# Pairing a minibinder with the strands of a viral dUTPase

How does a small protein hold on to an exposed patch of strands and loops? Backbone groups there need hydrogen-bond partners, while greasy and charged side chains compete for different neighbours. That was the problem posed by our target, a putative viral deoxyuridine 5'-triphosphate nucleotidohydrolase.

The target sequence: MSLISYNGLIKLIEQGIIDAPFENVNGASIDITLDEGFMIESKTNTNPVKLKNKETPCMVHVEGKSLVLPPKEFCLASSAETFNLPNNIAAEYKLKSSLARSGLQHMLAGWCDPGWYGSKLTLEFYNTLNFTELEIEAGMKIGQIVFYECEPVPDDNSYAAKGQYNNQSGVTGSKGVR

The 71-residue starting binder: MKVSLKYTLKEDGTISLPPEVVVDDDSKNVEVTVKYHPDDKTVEIIIKDGDKKKTVEIPAIKDAKVIVEMD

The two are predicted to dock like this:
């Protein structure tokens, strides 16, 4: 498995593996941008969500270009870019250091399996600050994506065949743990 | 049924009356109330469809267009 650097990343865009602009290519990553639309937790009076039973927390969709995320609050968001990973390419999302230093946390769930296709990346953010709201806005560079080349995953075992989150056109809530 | 509504939470803590409530079933007549809870820093949204009622409480966001699913 090898990290794909600048010239290889340009080729990935040319091949439609990601629909990012060429100016977003770095030495060993592609900057990704935030899309419109968010999901936030709604308050509930029920007992704990039982994750083993494929239960999920209550979420409410919020439309708009931006979200002012209150202190200690969680949200779902989406990349603007669409991914079409062949069976020999994996990817991994990384939050930008400047955003992390500003108190924005991304949950460590940014792995993209080979074969994952037709999808925008759902992003999970948390405002770690005690007092300060963080505004995120569509079009901002929210992170970077790293690509790896690997031996091809067989077609019948790839994410295209077995995955739960293909064809995601926007922010998508949890479908429950498998 | 999906109920789409927009509210504004002003800096003085008042909720602007939502002028835009859209229901994906035009045969339905819904009443929407939006309340700010300053001690909890939450916004409560109450949707009434005849005898049916749904309440959703979210973190206080200044300007939001919220979609609530109701039976």
């Amino acid at each position: 498995m090898s990290l794909i650097s600048y010239n290889g990343l340009i080729k990935l865009i040319e091949q439609g593996i990601i629909d990012a602009p060429f100016e977003n290519v770095n030495g060993a990553s592609i900057d990704i941008t935030l899309d419109e639309g968010f999901m936030i937790e709604s308050k509930t009076n029920t007992n704990p969500v039982k994750l083993k039973n494929k239960e999920t927390p209550c979420m409410v969709h919020v439309e708009g270009k931006s979200l002012v995320l209150p202190p200690k609050e969680f949200c779902l968001a989406s990349s603007a870019e669409t991914f079409n990973l062949p069976n020999n390419i994996a990817a991994e999302y990384k939050l930008k250091s400047s955003l992390a230093r500003s108190g924005l946390q991304h949950m460590l769930a940014g792995w993209c399996d080979p074969g994952w296709y037709g999808s925008k990346l759902t992003l999970e953010f948390y405002n770690t600050l005690n007092f300060t709201e963080l505004e995120i806005e569509a079009g901002m560079k929210i992170g970077q994506i790293v690509f790896y080349e690997c031996e091809p995953v067989p077609d019948d075992n790839s994410y295209a065949a077995k995955g739960q989150y293909n064809n995601q056109s926007g922010v998508t809530g949890s479908k429950g743990v498998r | 049924m999906k109920v789409s509504l927009k509210y504004t939470l002003k800096e003085d803590g008042t909720i602007s009356l939502p002028p835009e409530v859209v229901v994906d079933d035009d045969s339905k007549n819904v009443e929407v109330t939006v309340k700010y809870h300053p001690d909890d820093k939450t916004v409560e949204i109450i949707i009434k469809d005849g005898d049916k009622k749904k309440t959703v409480e979210i973190p206080a966001i200044k300007d939001a267009k919220v979609i609530v699913e109701m039976d």

Nothing here was measured; all structures and binding effects were computational predictions.

The binder met the target through its fifth and sixth strands and their connecting loop. Each variant was compared with the baseline, the best design up to that point.

## I67P

The way I see it, I67P was a large loss for predicted binding. The binder's I67, in strand six, had made a backbone hydrogen bond with target H61 and rested against E63. Proline lacks an amide hydrogen and distorts strands, which may explain why no reliable pose emerged.

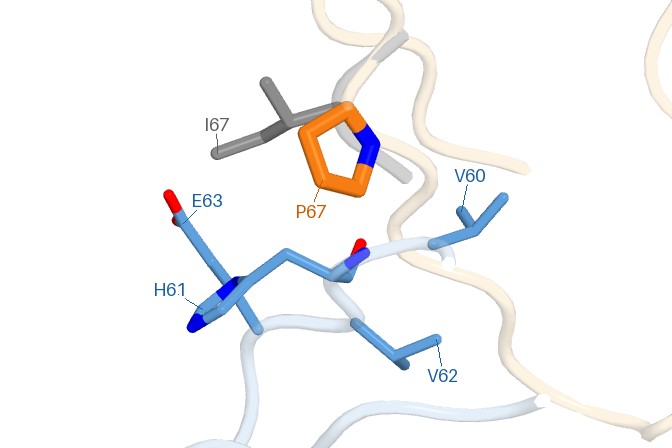
I67P near target H61 and E63, with the old side chain gray, the new one orange and target residues blue. Here and below, any dashes link polar atoms that lie close in one sampled model; the text counts only contacts that most of the models share.

## A64N

The thing to know about A64N is that it greatly weakened the modelled interaction. This strand-six alanine had only grazed target V62. With asparagine, the complex became uncertain; perhaps a larger, polar group fitted poorly there.

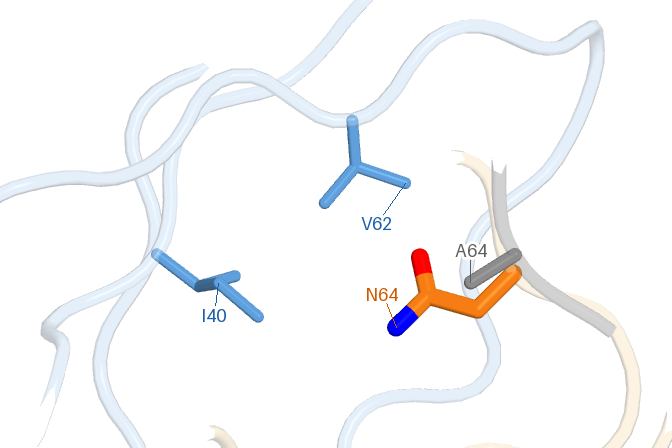
A64N beside target I40 and V62.

## I58R

Consider I58R, which sharply worsened predicted binding. In strand five, I58 had nestled against target I40, S42 and V60. Arginine presumably forced a charge into that mostly nonpolar patch, and the model found no convincing placement.

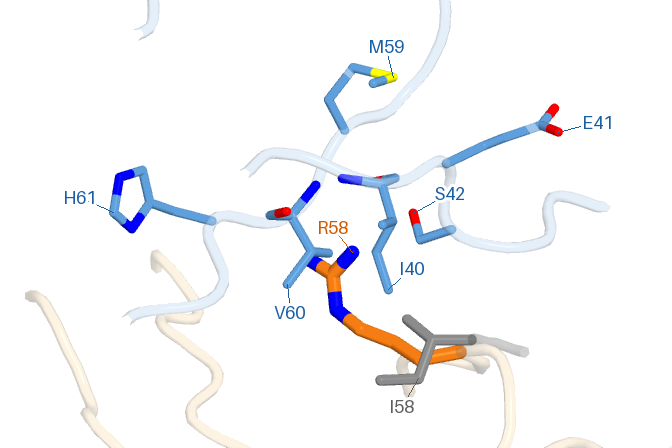
I58R near target I40, S42 and V60.

## V66E

As I see it, V66E was a plain loss for computed binding. V66, in strand six, had leaned on target V60. Glutamate left the pose unresolved, plausibly because a carboxylate gives up water reluctantly beside a valine.

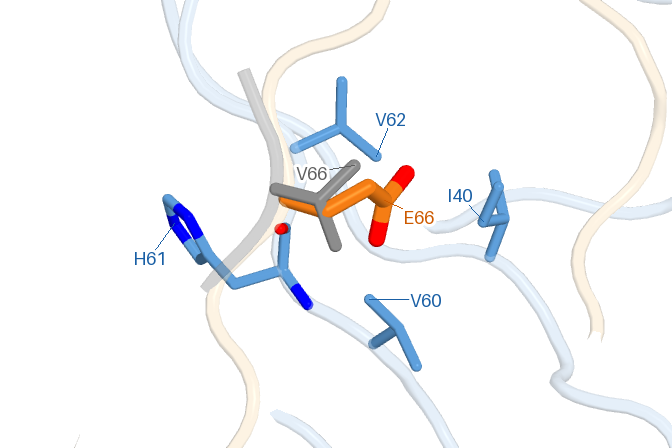
V66E near target V60, H61 and V62.

## I58H + K65R

The thing to know about I58H + K65R is that it badly weakened the predicted interaction. Histidine brought polarity to the I58 patch, while arginine replaced a strand-six lysine that had both a backbone hydrogen bond and a salt bridge with target E63. No dependable pose remained. I suspected histidine, since arginine kept the charge, but neither was tested alone.

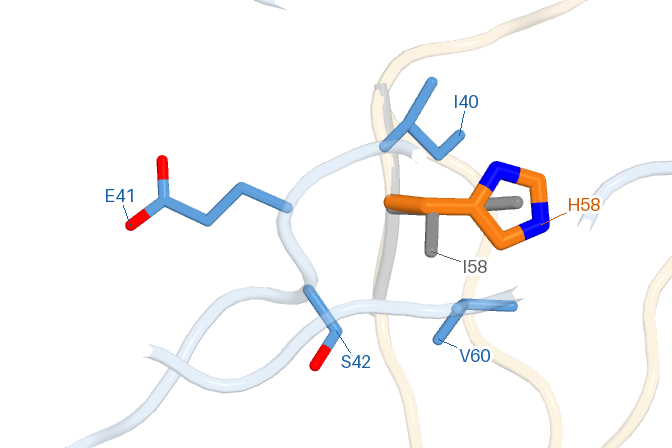
I58H near target I40, S42 and V60.

## E57I + V66R

Consider E57I + V66R, which made modelled binding far worse. E57, in strand five, had paired backbones with target K43 and lain against it. The variant could not be placed with confidence. A charge facing target V60 again looked suspect, though this pair alone could not settle it.

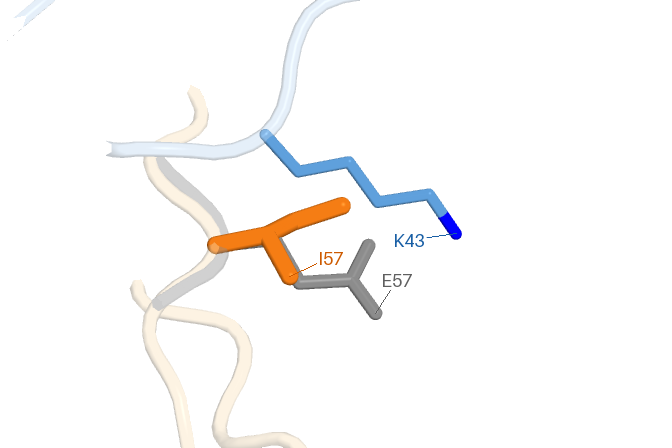
E57I beside target K43.

## T55S + E57I

To my eye, T55S + E57I was a clear gain for predicted binding, and it became the baseline. Neither strand-five residue at 55 touched the target consistently. I57 kept the backbone bond and packing with target K43, and binder K62 gained a salt bridge to target E133.

Isoleucine favors strands and can cover lysine's hydrocarbon stem, which may have helped. The result also pointed to V66R as the earlier culprit.

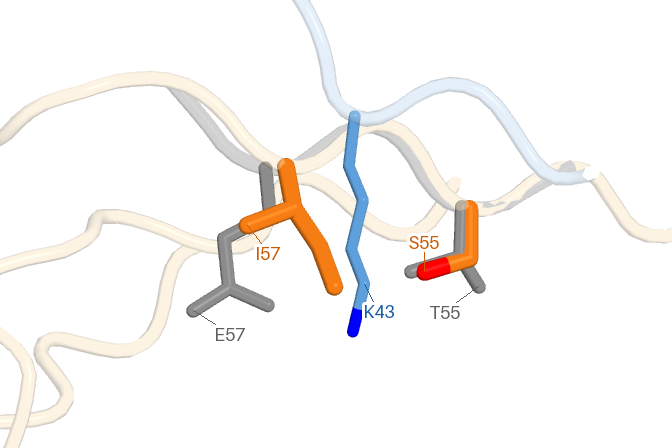
T55S + E57I, shown with target K43.

## S55T + V56A

The thing to know about S55T + V56A is that it left the modelled interaction about the same. V56, in strand five, had brushed target S42 and V60; alanine brushed those and T44, while T55 grazed S42 and T44. Binder I61 lost target P70 and the K62 salt bridge disappeared, suggesting neither was essential. The baseline stood.

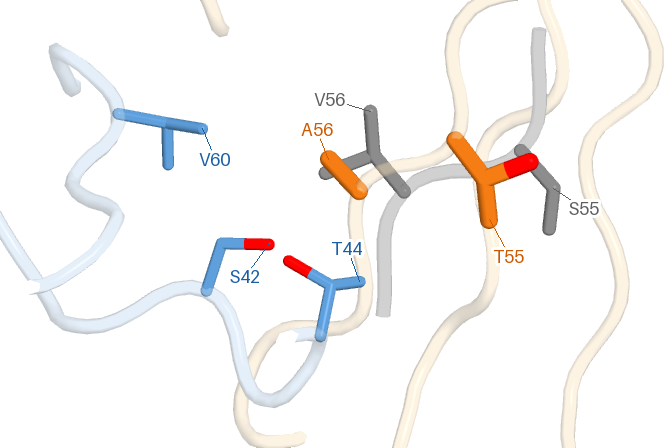
S55T + V56A near target S42, T44 and V60.

## I67R

Consider I67R, which hardly changed predicted binding. Isoleucine had rested on target H61 and E63. Arginine preserved the backbone bond and packing with H61, and added a hydrogen bond to it and a salt bridge to E63, which binder S4 also reached. The cost of shedding water may have cancelled these polar gains, and I67 stayed.

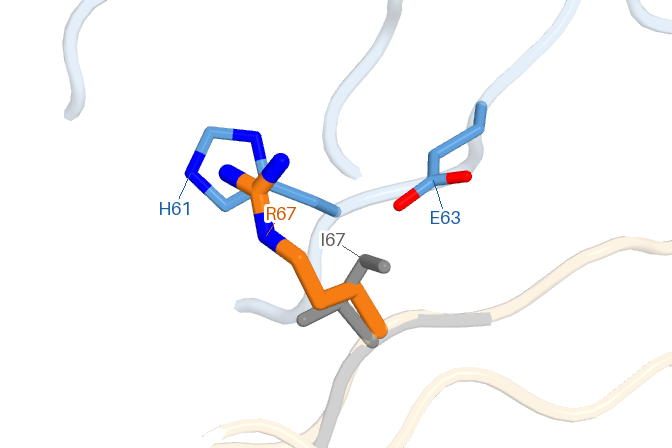
I67R with target H61 and E63.

## S55T

The way I see it, S55T was a non-event for computed binding. Neither residue held a steady target contact, and serine was retained. But this reversion isolated E57I, marking it as the likely source of the earlier gain.

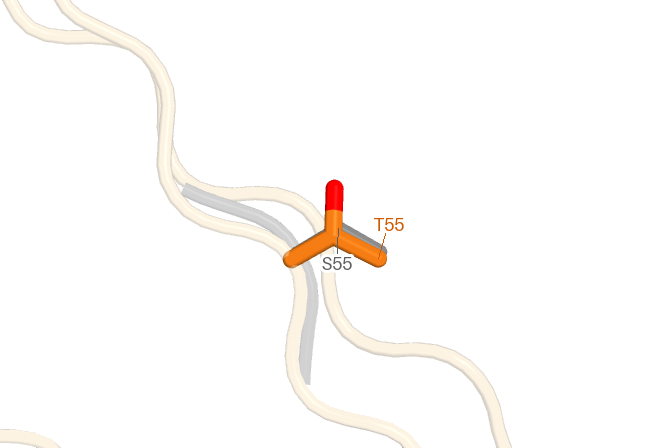
S55T, with no target residue close enough to draw.

## I61L

The thing to know about I61L is that it left the predicted interaction essentially alone. In the binder's loop, isoleucine had touched target L67 and P70; leucine also reached I40 and V62. Either greasy shape apparently sufficed, so I61 remained.

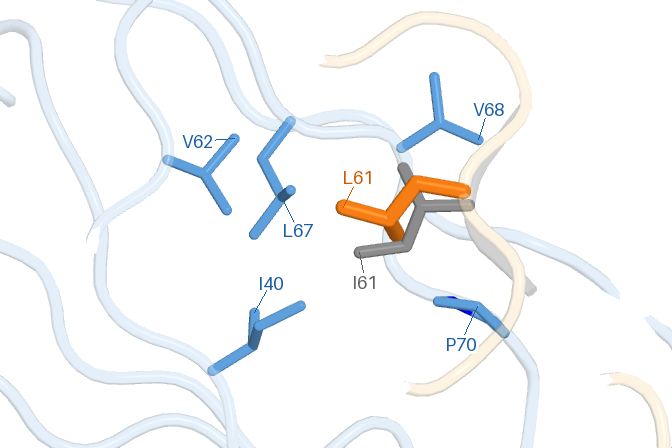
I61L among target I40, V62, L67 and P70.

## K62R

Consider K62R, which made little difference to modelled binding. Both positive side chains bridged from the loop to target E133, so the chemistry was much the same. Lysine stayed.

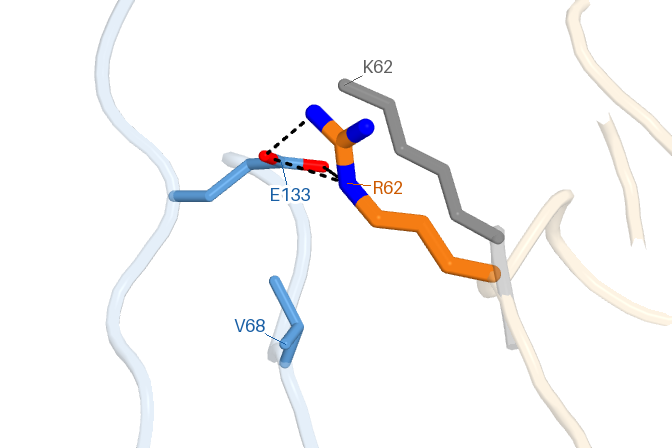
K62R near target V68 and E133.

## I67F

As I see it, I67F was a heavy loss for predicted binding. Phenylalanine kept the backbone bond to target H61 and the packing on H61 and E63. Elsewhere, binder P59 gained target I40, I58 lost target S42, and the K62 salt bridge broke. The rigid ring may have shifted the binder, but these contacts did not explain so large a drop.

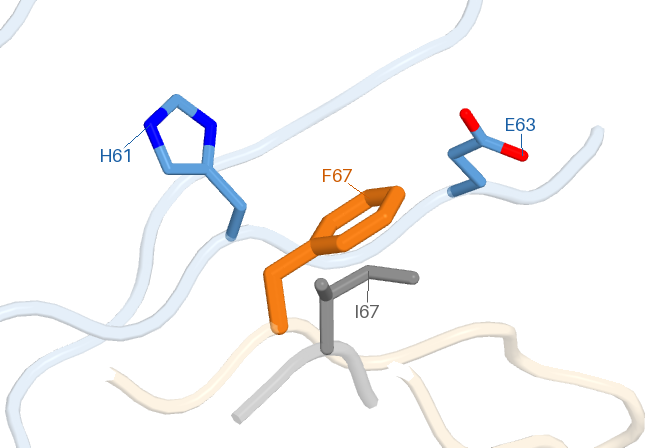
I67F beside target H61 and E63.

## I57W + I61T

The thing to know about I57W + I61T is that it severely weakened the computed interaction, leaving no trustworthy pose. Tryptophan added bulk where isoleucine had met target K43, and threonine put a hydroxyl where the loop had touched target L67 and P70. Either could have been responsible.

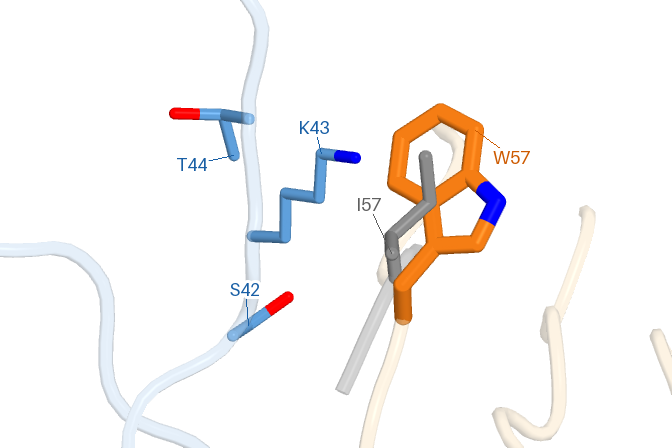
I57W near target S42, K43 and T44.

## P59F

Consider P59F, which greatly improved predicted binding and became the baseline. This strand-five proline had contacted only target E73. Phenylalanine kept that contact and reached I40, L67, L69 and P70, apparently filling a hydrophobic patch that proline had left uncovered.

Binder T42 now packed against target K43, and V56 settled onto target S42 and V60. Meanwhile, I58 lost target S42, I61 lost target P70, and the K62 salt bridge vanished, evidently at an acceptable price.

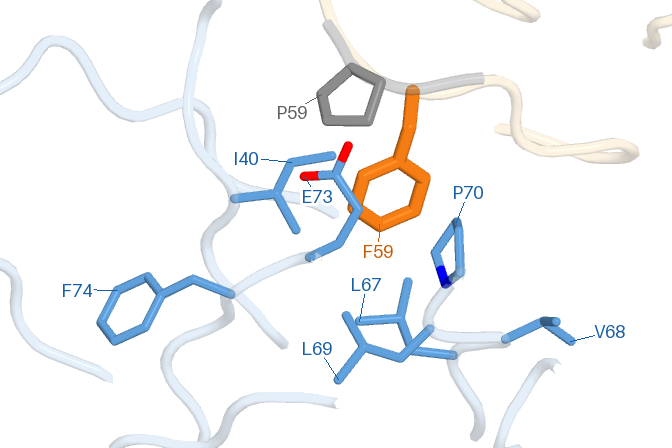
P59F among target I40, L67, L69, P70 and E73.

## What this target wanted

The best design carried T55S + E57I + P59F. It had a confidently modelled interface and was predicted to bind far better than the start.

Its sequence: MKVSLKYTLKEDGTISLPPEVVVDDDSKNVEVTVKYHPDDKTVEIIIKDGDKKKSVIIFAIKDAKVIVEMD

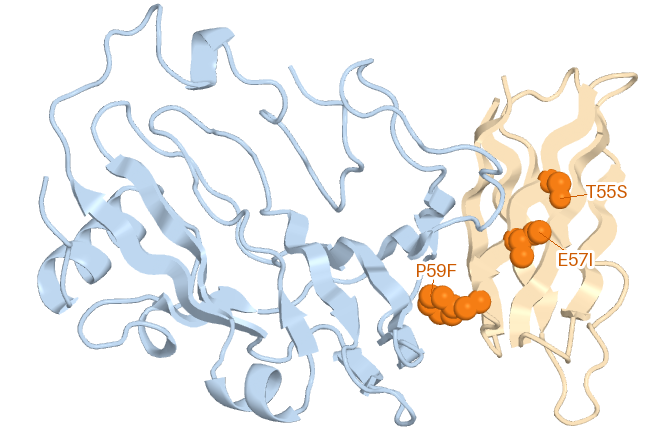
The final complex, target pale blue and binder pale orange, with side chains that differ from the start as orange spheres.

The predictions favored backbone pairing from binder positions 57, 65 and 67 to target K43, E63 and H61, respectively, backed by nonpolar packing. That meant isoleucine at 57 along target K43, aliphatic residues at 58 and 66 against target V60, and phenylalanine at 59 across target I40, L67, L69 and P70. Position 61 accepted isoleucine or leucine, and 67 accepted isoleucine or arginine, while added polar contacts brought no evident reward.

The predictions argued against charges at 58 or 66, asparagine in place of the small A64, and proline or phenylalanine at 67.